Mutating a minibinder against a MerR-type protein

The target is an HTH merR-type domain-containing protein from Bacillota.

Target sequence: MKEIFYKIGEVAEMLNIEQHTLRYLEHTLRLKIKRDERSDRLYTEADLETLRLIMKLKNENGLNTTAIRMALGNMEESSETALATQTSTASIDLSELGASIRKIAEQNDELLAQNKNLEQRIMELEQKMAKRDERREEKIDELIKIWRKEQDDRGKSWLSKLTGK

Starting binder: SEIARMRRRLRRQLKRLKRLSRRSERLYRRIASGESDDRLKLQILVAEVELLSMRIKRNMRRLADYILANGLSPEVAREIYEAANN

The predicted pose of the binder on its target:
């Protein structure tokens, strides 16, 4: 099959996005897009499939660009290995993903348990801080009342001297 | 309260983390059984779980910093740091 290349304007139209968005995605996600002798971008059909998946994951799943970049870096390594040894390489890559998922699940379960264990103690600290703030407000209010009373007393004496009462 | 805000944020992030981890496990099992071949989607999902985990741990450390800054409990703050760095 002969390889078909697309220019950035064609890809932008196909994806219904602006060209600057494509340049942003290429830079942010570190996409490896071929260039011609004039440095114009040449997108392959594989690039288009990758971009369609990126847009779907961003729009439908709310994935951030950093997560997509990390996954695309791993996929490029898997693709190169898969091409070299299709059956054996594909088996190894899936096994590594499985190990990663199990490790992450264990770490997440532990993280959840530790946070649940700490929740009540953190709530007690919140209440302690609220009581401390309340006492400070009461003392400030008391000082303001004393200050205002002193200012009122000074104002009465001053006014009395001016009026000759 | 700032502590209440930080706690609510952590609770929401932990719930999201659990949901995403379950989705990645389900997708992995479907790929392993041959019901799907969407490996790119799985890798992106796993990366998002890892990034969310890192952000949760960072927010836990910010909570511990806040507890220390307000002179509340060095013991609780230390336990939060241990949990975040585990």
């Amino acid at each position: 099959m002969k390889e078909i290349f697309y220019k950035i304007g064609e890809v932008a139209e196909m994806l219904n996005i602006e060209q600057h968005t494509l340049r942003y995605l290429e830079h942010t996600l570190r996409l490896k897009i071929k260039r011609d002798e004039r440095s114009d971008r040449l997108y392959t059909e594989a690039d288009l499939e990758t971009l369609r998946l990126i847009m779907k994951l961003k729009n439908e799943n709310g994935l951030n660009t950093t997560a997509i970049r990390m996954a695309l870096g791993n996929m490029e390594e898997s693709s190169e290995t898969a091409l070299a040894t299709q059956t054996s390489t594909a088996s190894i890559d899936l096994s590594e993903l499985g190990a990663s998922i199990r490790k992450i699940a264990e770490q997440n379960d532990e993280l959840l348990a530790q946070n649940k264990n700490l929740e009540q103690r953190i709530m007690e600290l919140e209440q302690k801080m609220a009581k401390r703030d309340e006492r400070r407000e009461e003392k400030i209010d008391e000082l303001i009342k004393i200050w205002r009373k002193e200012q009122d007393d000074r104002g009465k004496s001053w006014l009395s001297k001016l009026t000759g009462k | 309260s700032e502590i209440a805000r930080m706690r609510r944020r952590l609770r929401r992030q932990l719930k999201r983390l659990k949901r995403l981890s379950r989705r990645s496990e389900r997708l992995y099992r479907r790929i392993a059984s041959g019901e799907s071949d969407d490996r790119l989607k799985l890798q992106i999902l796993v990366a998002e779980v890892e990034l969310l985990s890192m952000r949760i741990k960072r927010n836990m450390r910010r909570l511990a910093d806040y507890i220390l800054a307000n002179g509340l409990s060095p013991e609780v703050a230390r336990e939060i740091y241990e949990a975040a760095n585990n």

All structures and binding outcomes here are computer predictions, not measurements.

Design 1. V49M changes a valine in the binder's second helix that rests against target Ile104. The mutation is predicted to benefit binding. Met49 keeps Ile104 and also reaches target Ile101, so the longer, flexible side chain probably covers this hydrophobic patch more fully. This becomes the parent sequence.

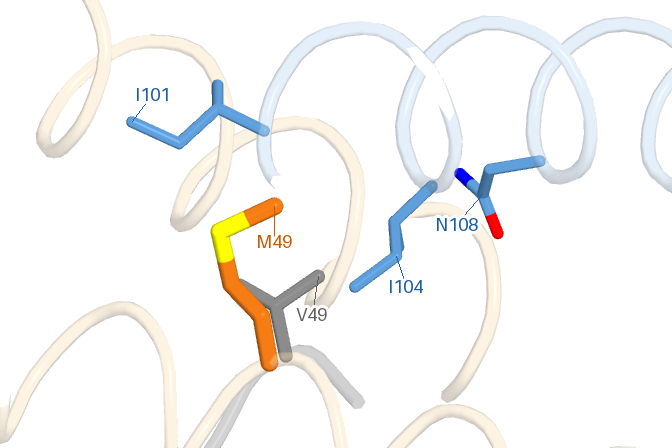
V49M near target Ile101, Ile104 and Asn108, with the old side chain gray, the new one orange and target residues blue. The close-ups each come from a single predicted structure, whose polar contacts are dashed; a bond that most other predictions lack is treated as absent in the text.

Design 2. E48M replaces the neighboring glutamate, which only grazes target Leu63. Carrying it, the binder is expected to bind like the parent sequence. Met48 settles against target Ala71, but that small nonpolar contact apparently adds little. Glu48 stays.

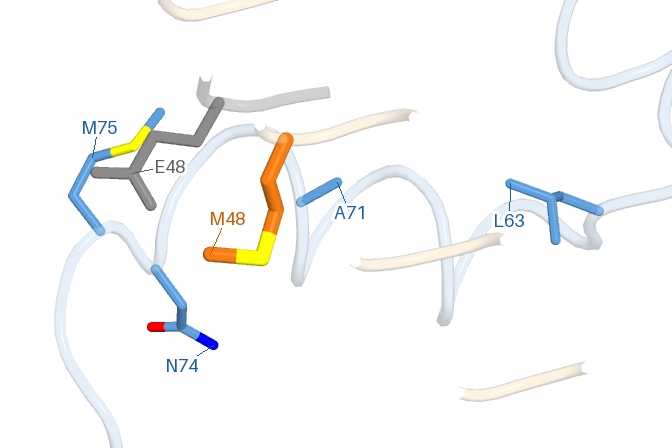
E48M with target Leu63, Ala71, Asn74 and Met75.

Design 3. E79W, in the third helix, removes a glutamate that forms a salt bridge with target Arg121 and a backbone hydrogen bond with Gln114. The modelled variant looks like a worse binder than the parent sequence. Trp79 lies against target Gln114, Leu118 and Arg121, yet the extra packing seemingly cannot replace the charge pair. Glu79 is kept.

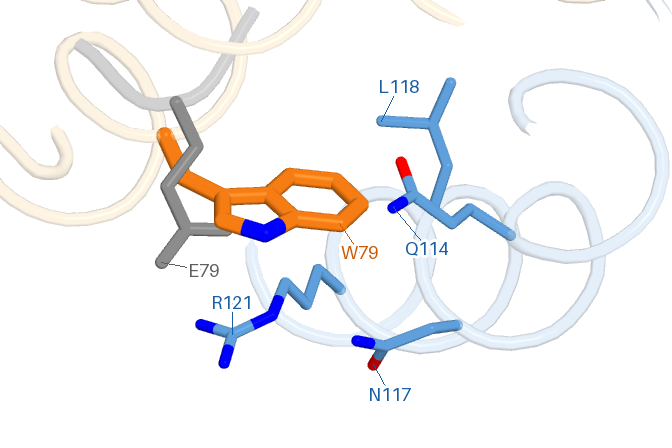
E79W with target Gln114, Asn117, Leu118 and Arg121.

Design 4. A32V enlarges a first-helix alanine that just brushes target Leu94. This form is predicted to grip the target about as tightly as the parent sequence. Val32 makes fuller contact with Leu94, but the spot may be too peripheral to matter. The mutation is dropped.

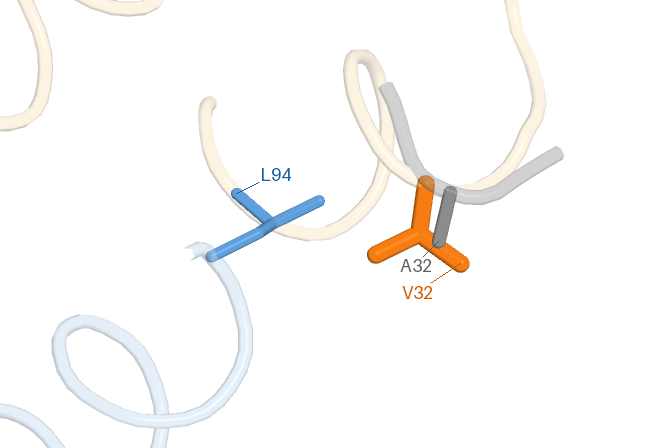
A32V beside target Leu94.

Design 5. I80H swaps a third-helix isoleucine that sits against target Leu118. For predicted binding, this is harmful. His80 finds no stable partner and the binder shifts on the target. A polar ring is likely a poor substitute for an aliphatic side chain facing leucine, so Ile80 stays.

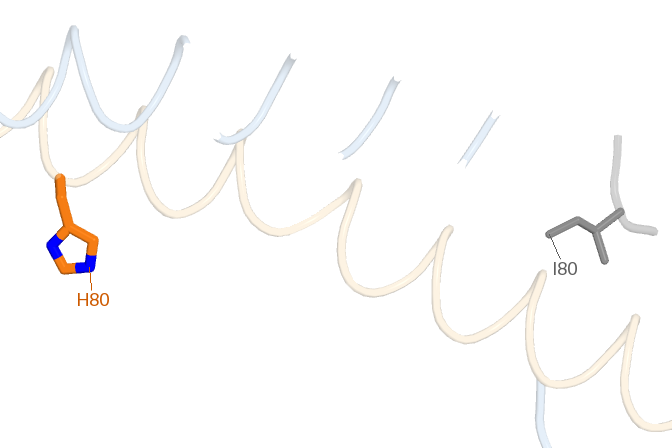
I80H, with the old binder overlaid on the new pose and no target residue near enough to draw.

Design 6. I67V trims one carbon from a second-helix residue touching target Leu125. With it, the binder is computed to bind worse than the parent sequence. Val67 still touches Leu125, so the contacts offer no clear explanation, though the smaller side chain may fit less snugly. Ile67 is retained.

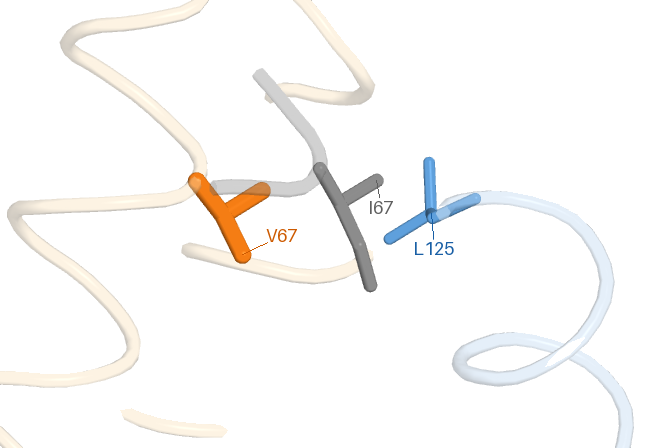
I67V beside target Leu125.

Design 7. K18H replaces a first-helix lysine that is salt-bridged to target Asp109. The variant looks like a weaker binder than the parent sequence in the prediction. His18 hardly reaches target Asn108 and Asp109. Being shorter and mostly uncharged at neutral pH, histidine probably cannot sustain the ion pair. Lys18 stays.

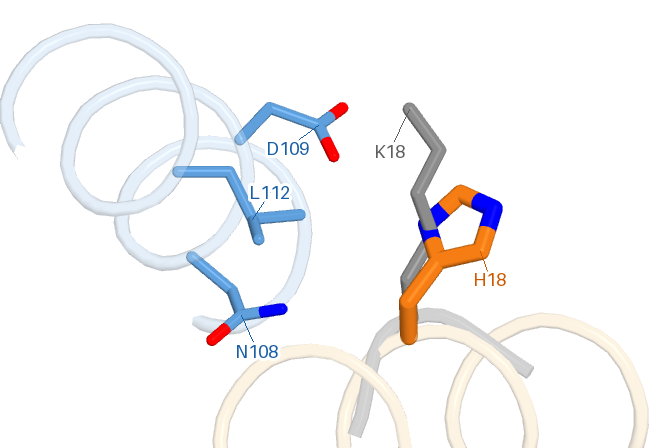
K18H with target Asn108, Asp109 and Leu112.

Design 8. L40I alters a second-helix leucine in contact with target Leu53. The expected grip is just as tight as before. Ile40 meets the same Leu53, which suggests that the branching of a hydrophobic side chain matters little here. The parent sequence is unchanged.

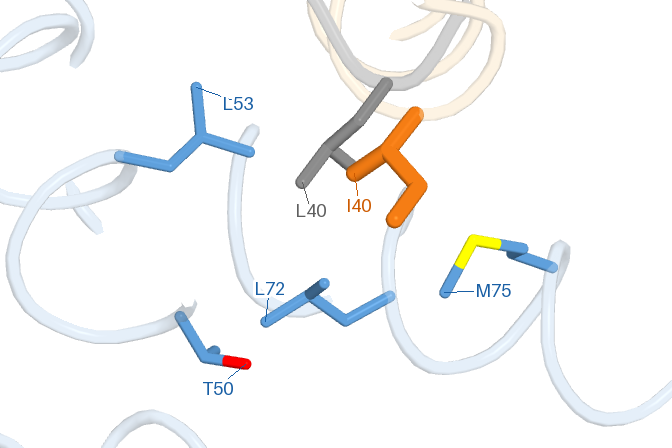
L40I with target Thr50, Leu53, Leu72 and Met75.

Design 9. L14W, L42F and A47Q come together. In the first helix, binder Leu14 nestles against target Leu111, Leu112 and Asn115, with a backbone hydrogen bond to Asn108. In the second, binder Leu42 touches target Leu97, and binder Ala47 touches target Ala67. The combination is very harmful to predicted binding. No reliable arrangement of the complex emerges, so new contacts cannot be read. All three side chains grow and may crowd the interface, but none can be blamed individually. All are discarded.

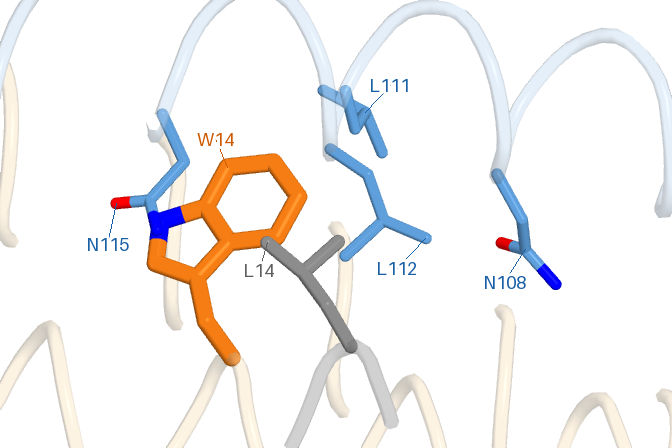
L14W with target Asn108, Leu111, Leu112 and Asn115.

Design 10. R11S shortens a first-helix arginine that lightly touches target Asn115. Carrying it, the binder is predicted to bind like the parent sequence. Ser11 is just as marginal a neighbor of Asn115, so this position seems to contribute little in this pose. Arg11 remains.

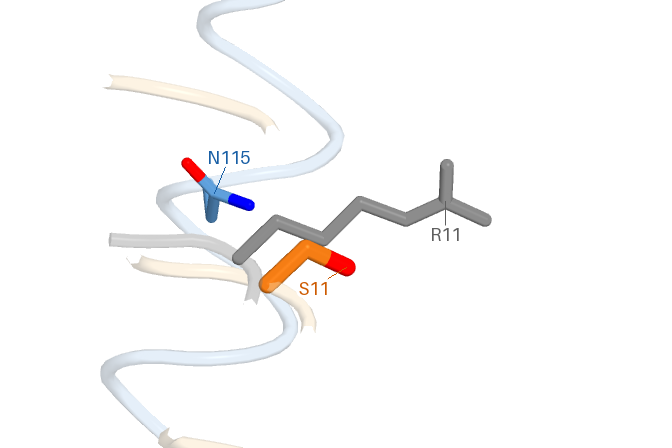
R11S beside target Asn115.

Design 11. R7K changes a first-helix arginine that hydrogen bonds to target Asn115 and leans on Glu119 and Ile122. The modelled variant looks like a poorer binder than the parent sequence. Lys7 keeps the charge and the packing but loses the hydrogen bonds. Arginine's longer reach and multiple hydrogen-bond donors probably count for more than charge alone, and Arg7 is kept.

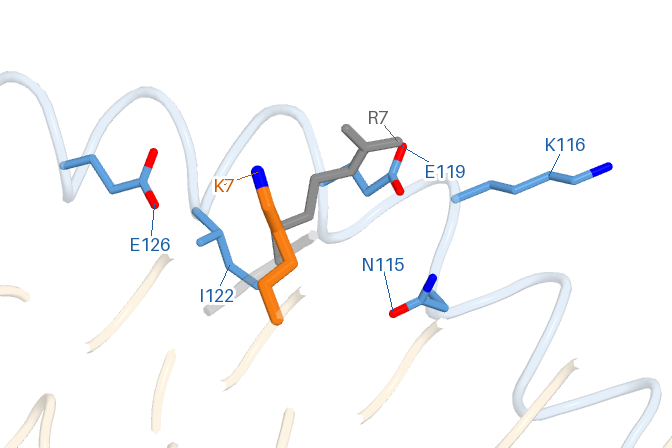
R7K with target Asn115, Lys116, Glu119, Ile122 and Glu126.

Design 12. S1Y, A47L and V76D are combined. The binder's N-terminal Ser1 hydrogen bonds to target Glu126, its Ala47 meets target Ala67, and its third-helix Val76 skims target Leu118 and Arg121. This form is predicted to grip far less tightly than the parent sequence. Again the complex has no trustworthy pose. Designs 9 and 12 both enlarge Ala47, which hints at limited room there, but neither isolates that change. None of the three is kept.

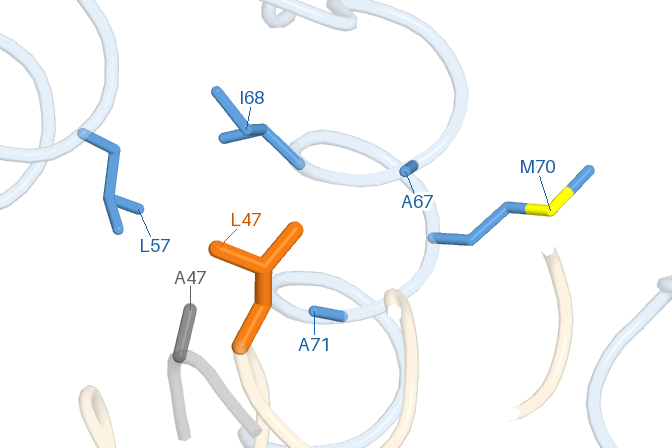
A47L with target Leu57, Ala67, Ile68, Met70 and Ala71.

Design 13. L40Q returns to the binder leucine that contacts target Leu53. For computed binding, the mutation is beneficial. Gln40 gives up Leu53 and hydrogen bonds to Asn64 in a target loop. Since leucine and isoleucine perform alike, the amide plausibly helps by offering a polar interaction that neither can make, although contacts near the binder's N-terminus also rearrange. The parent sequence now carries V49M and L40Q.

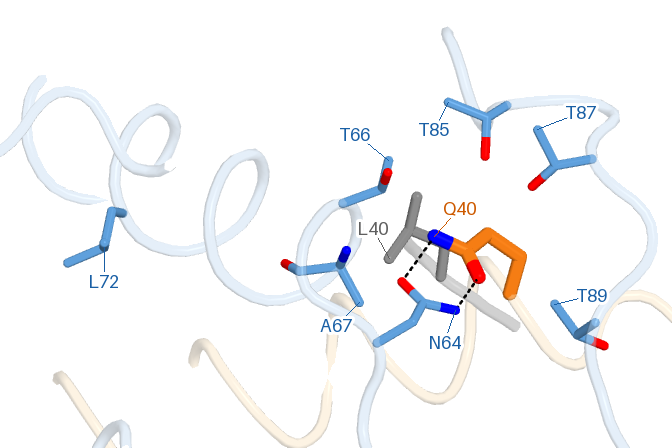
L40Q with nearby target residues including Asn64, Thr66, Ala67 and Leu72.

Design 14. S73D adds a negative charge to the loop between the binder's second and third helices, where serine touches target Leu125. With it, the binder is expected to bind much like the parent sequence. Asp73 still touches Leu125 and forms no salt bridge, so the charge appears to go unused. The parent sequence keeps Ser73.

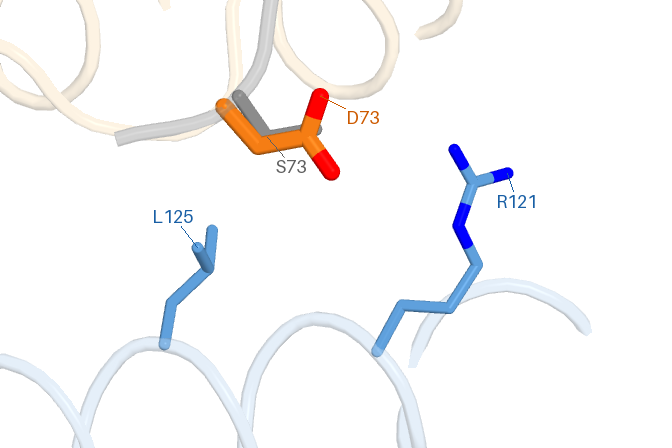
S73D with target Arg121 and Leu125.

Design 15. S21Q, I44V and S73D are made together. Binder Ser21, in the first helix, touches target Ala105; binder Ile44, in the second, lies against target Ala67 and Met70; and binder Ser73 touches target Leu125. In the prediction, the variant looks like a better binder than the parent sequence. Gln21 keeps Ala105 and adds hydrogen bonds to target Asn108 and Asp109. Val44 keeps both partners and adds target Ala71, while Asp73 only grazes Leu125. S73D is neutral alone, so the gain probably involves glutamine's longer polar reach, valine's fit, or both, and these cannot be separated. All three are carried forward.

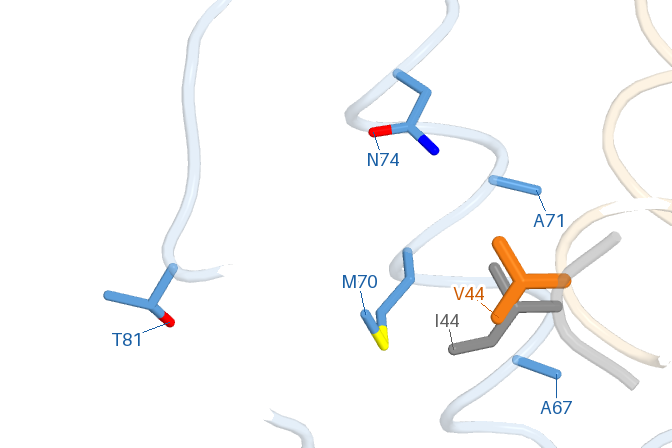
I44V with target Ala67, Met70, Ala71, Asn74 and Thr81.

The best binder overall is design 15, carrying S21Q, L40Q, I44V, V49M and S73D. It has a confidently modelled interface and is predicted to bind far better than the starting sequence.

Final binder: SEIARMRRRLRRQLKRLKRLQRRSERLYRRIASGESDDRQKLQVLVAEMELLSMRIKRNMRRLADYILANGLDPEVAREIYEAANN

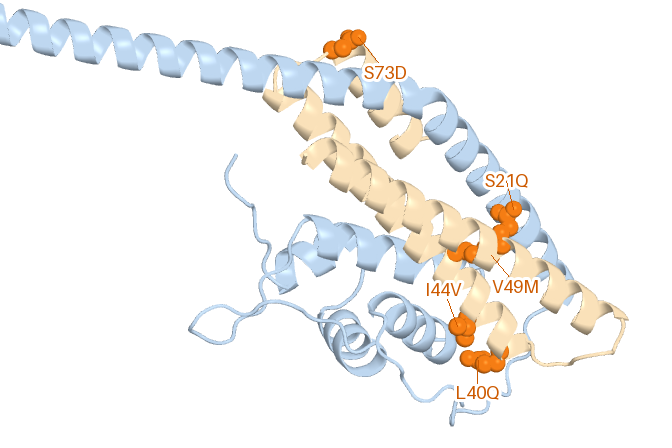
The final complex, with the target pale blue, the binder pale orange and side chains that differ from the start as orange spheres.

For this target, the predictions favor hydrophobic side chains along the helical surface running from its Ile101 to Leu125. On the binder, that means methionine over valine at 49 and isoleucine at 67 and 80. They also favor polar residues that reach specific partners: binder Lys18 to target Asp109, binder Glu79 to target Arg121, binder Gln40 to target Asn64, and binder Arg7, which finally pairs with target Glu126. Binder Gln21 and Val44 are supported only as part of a combination, while positions 11, 32, 48 and 73 tolerate the substitutions tried. The predictions argue against trading those salt bridges for aromatic rings, replacing Arg7 with lysine, shrinking Ile67 or making position 80 polar, and they suggest caution about enlarging several interface residues at once, particularly when Ala47 is among them.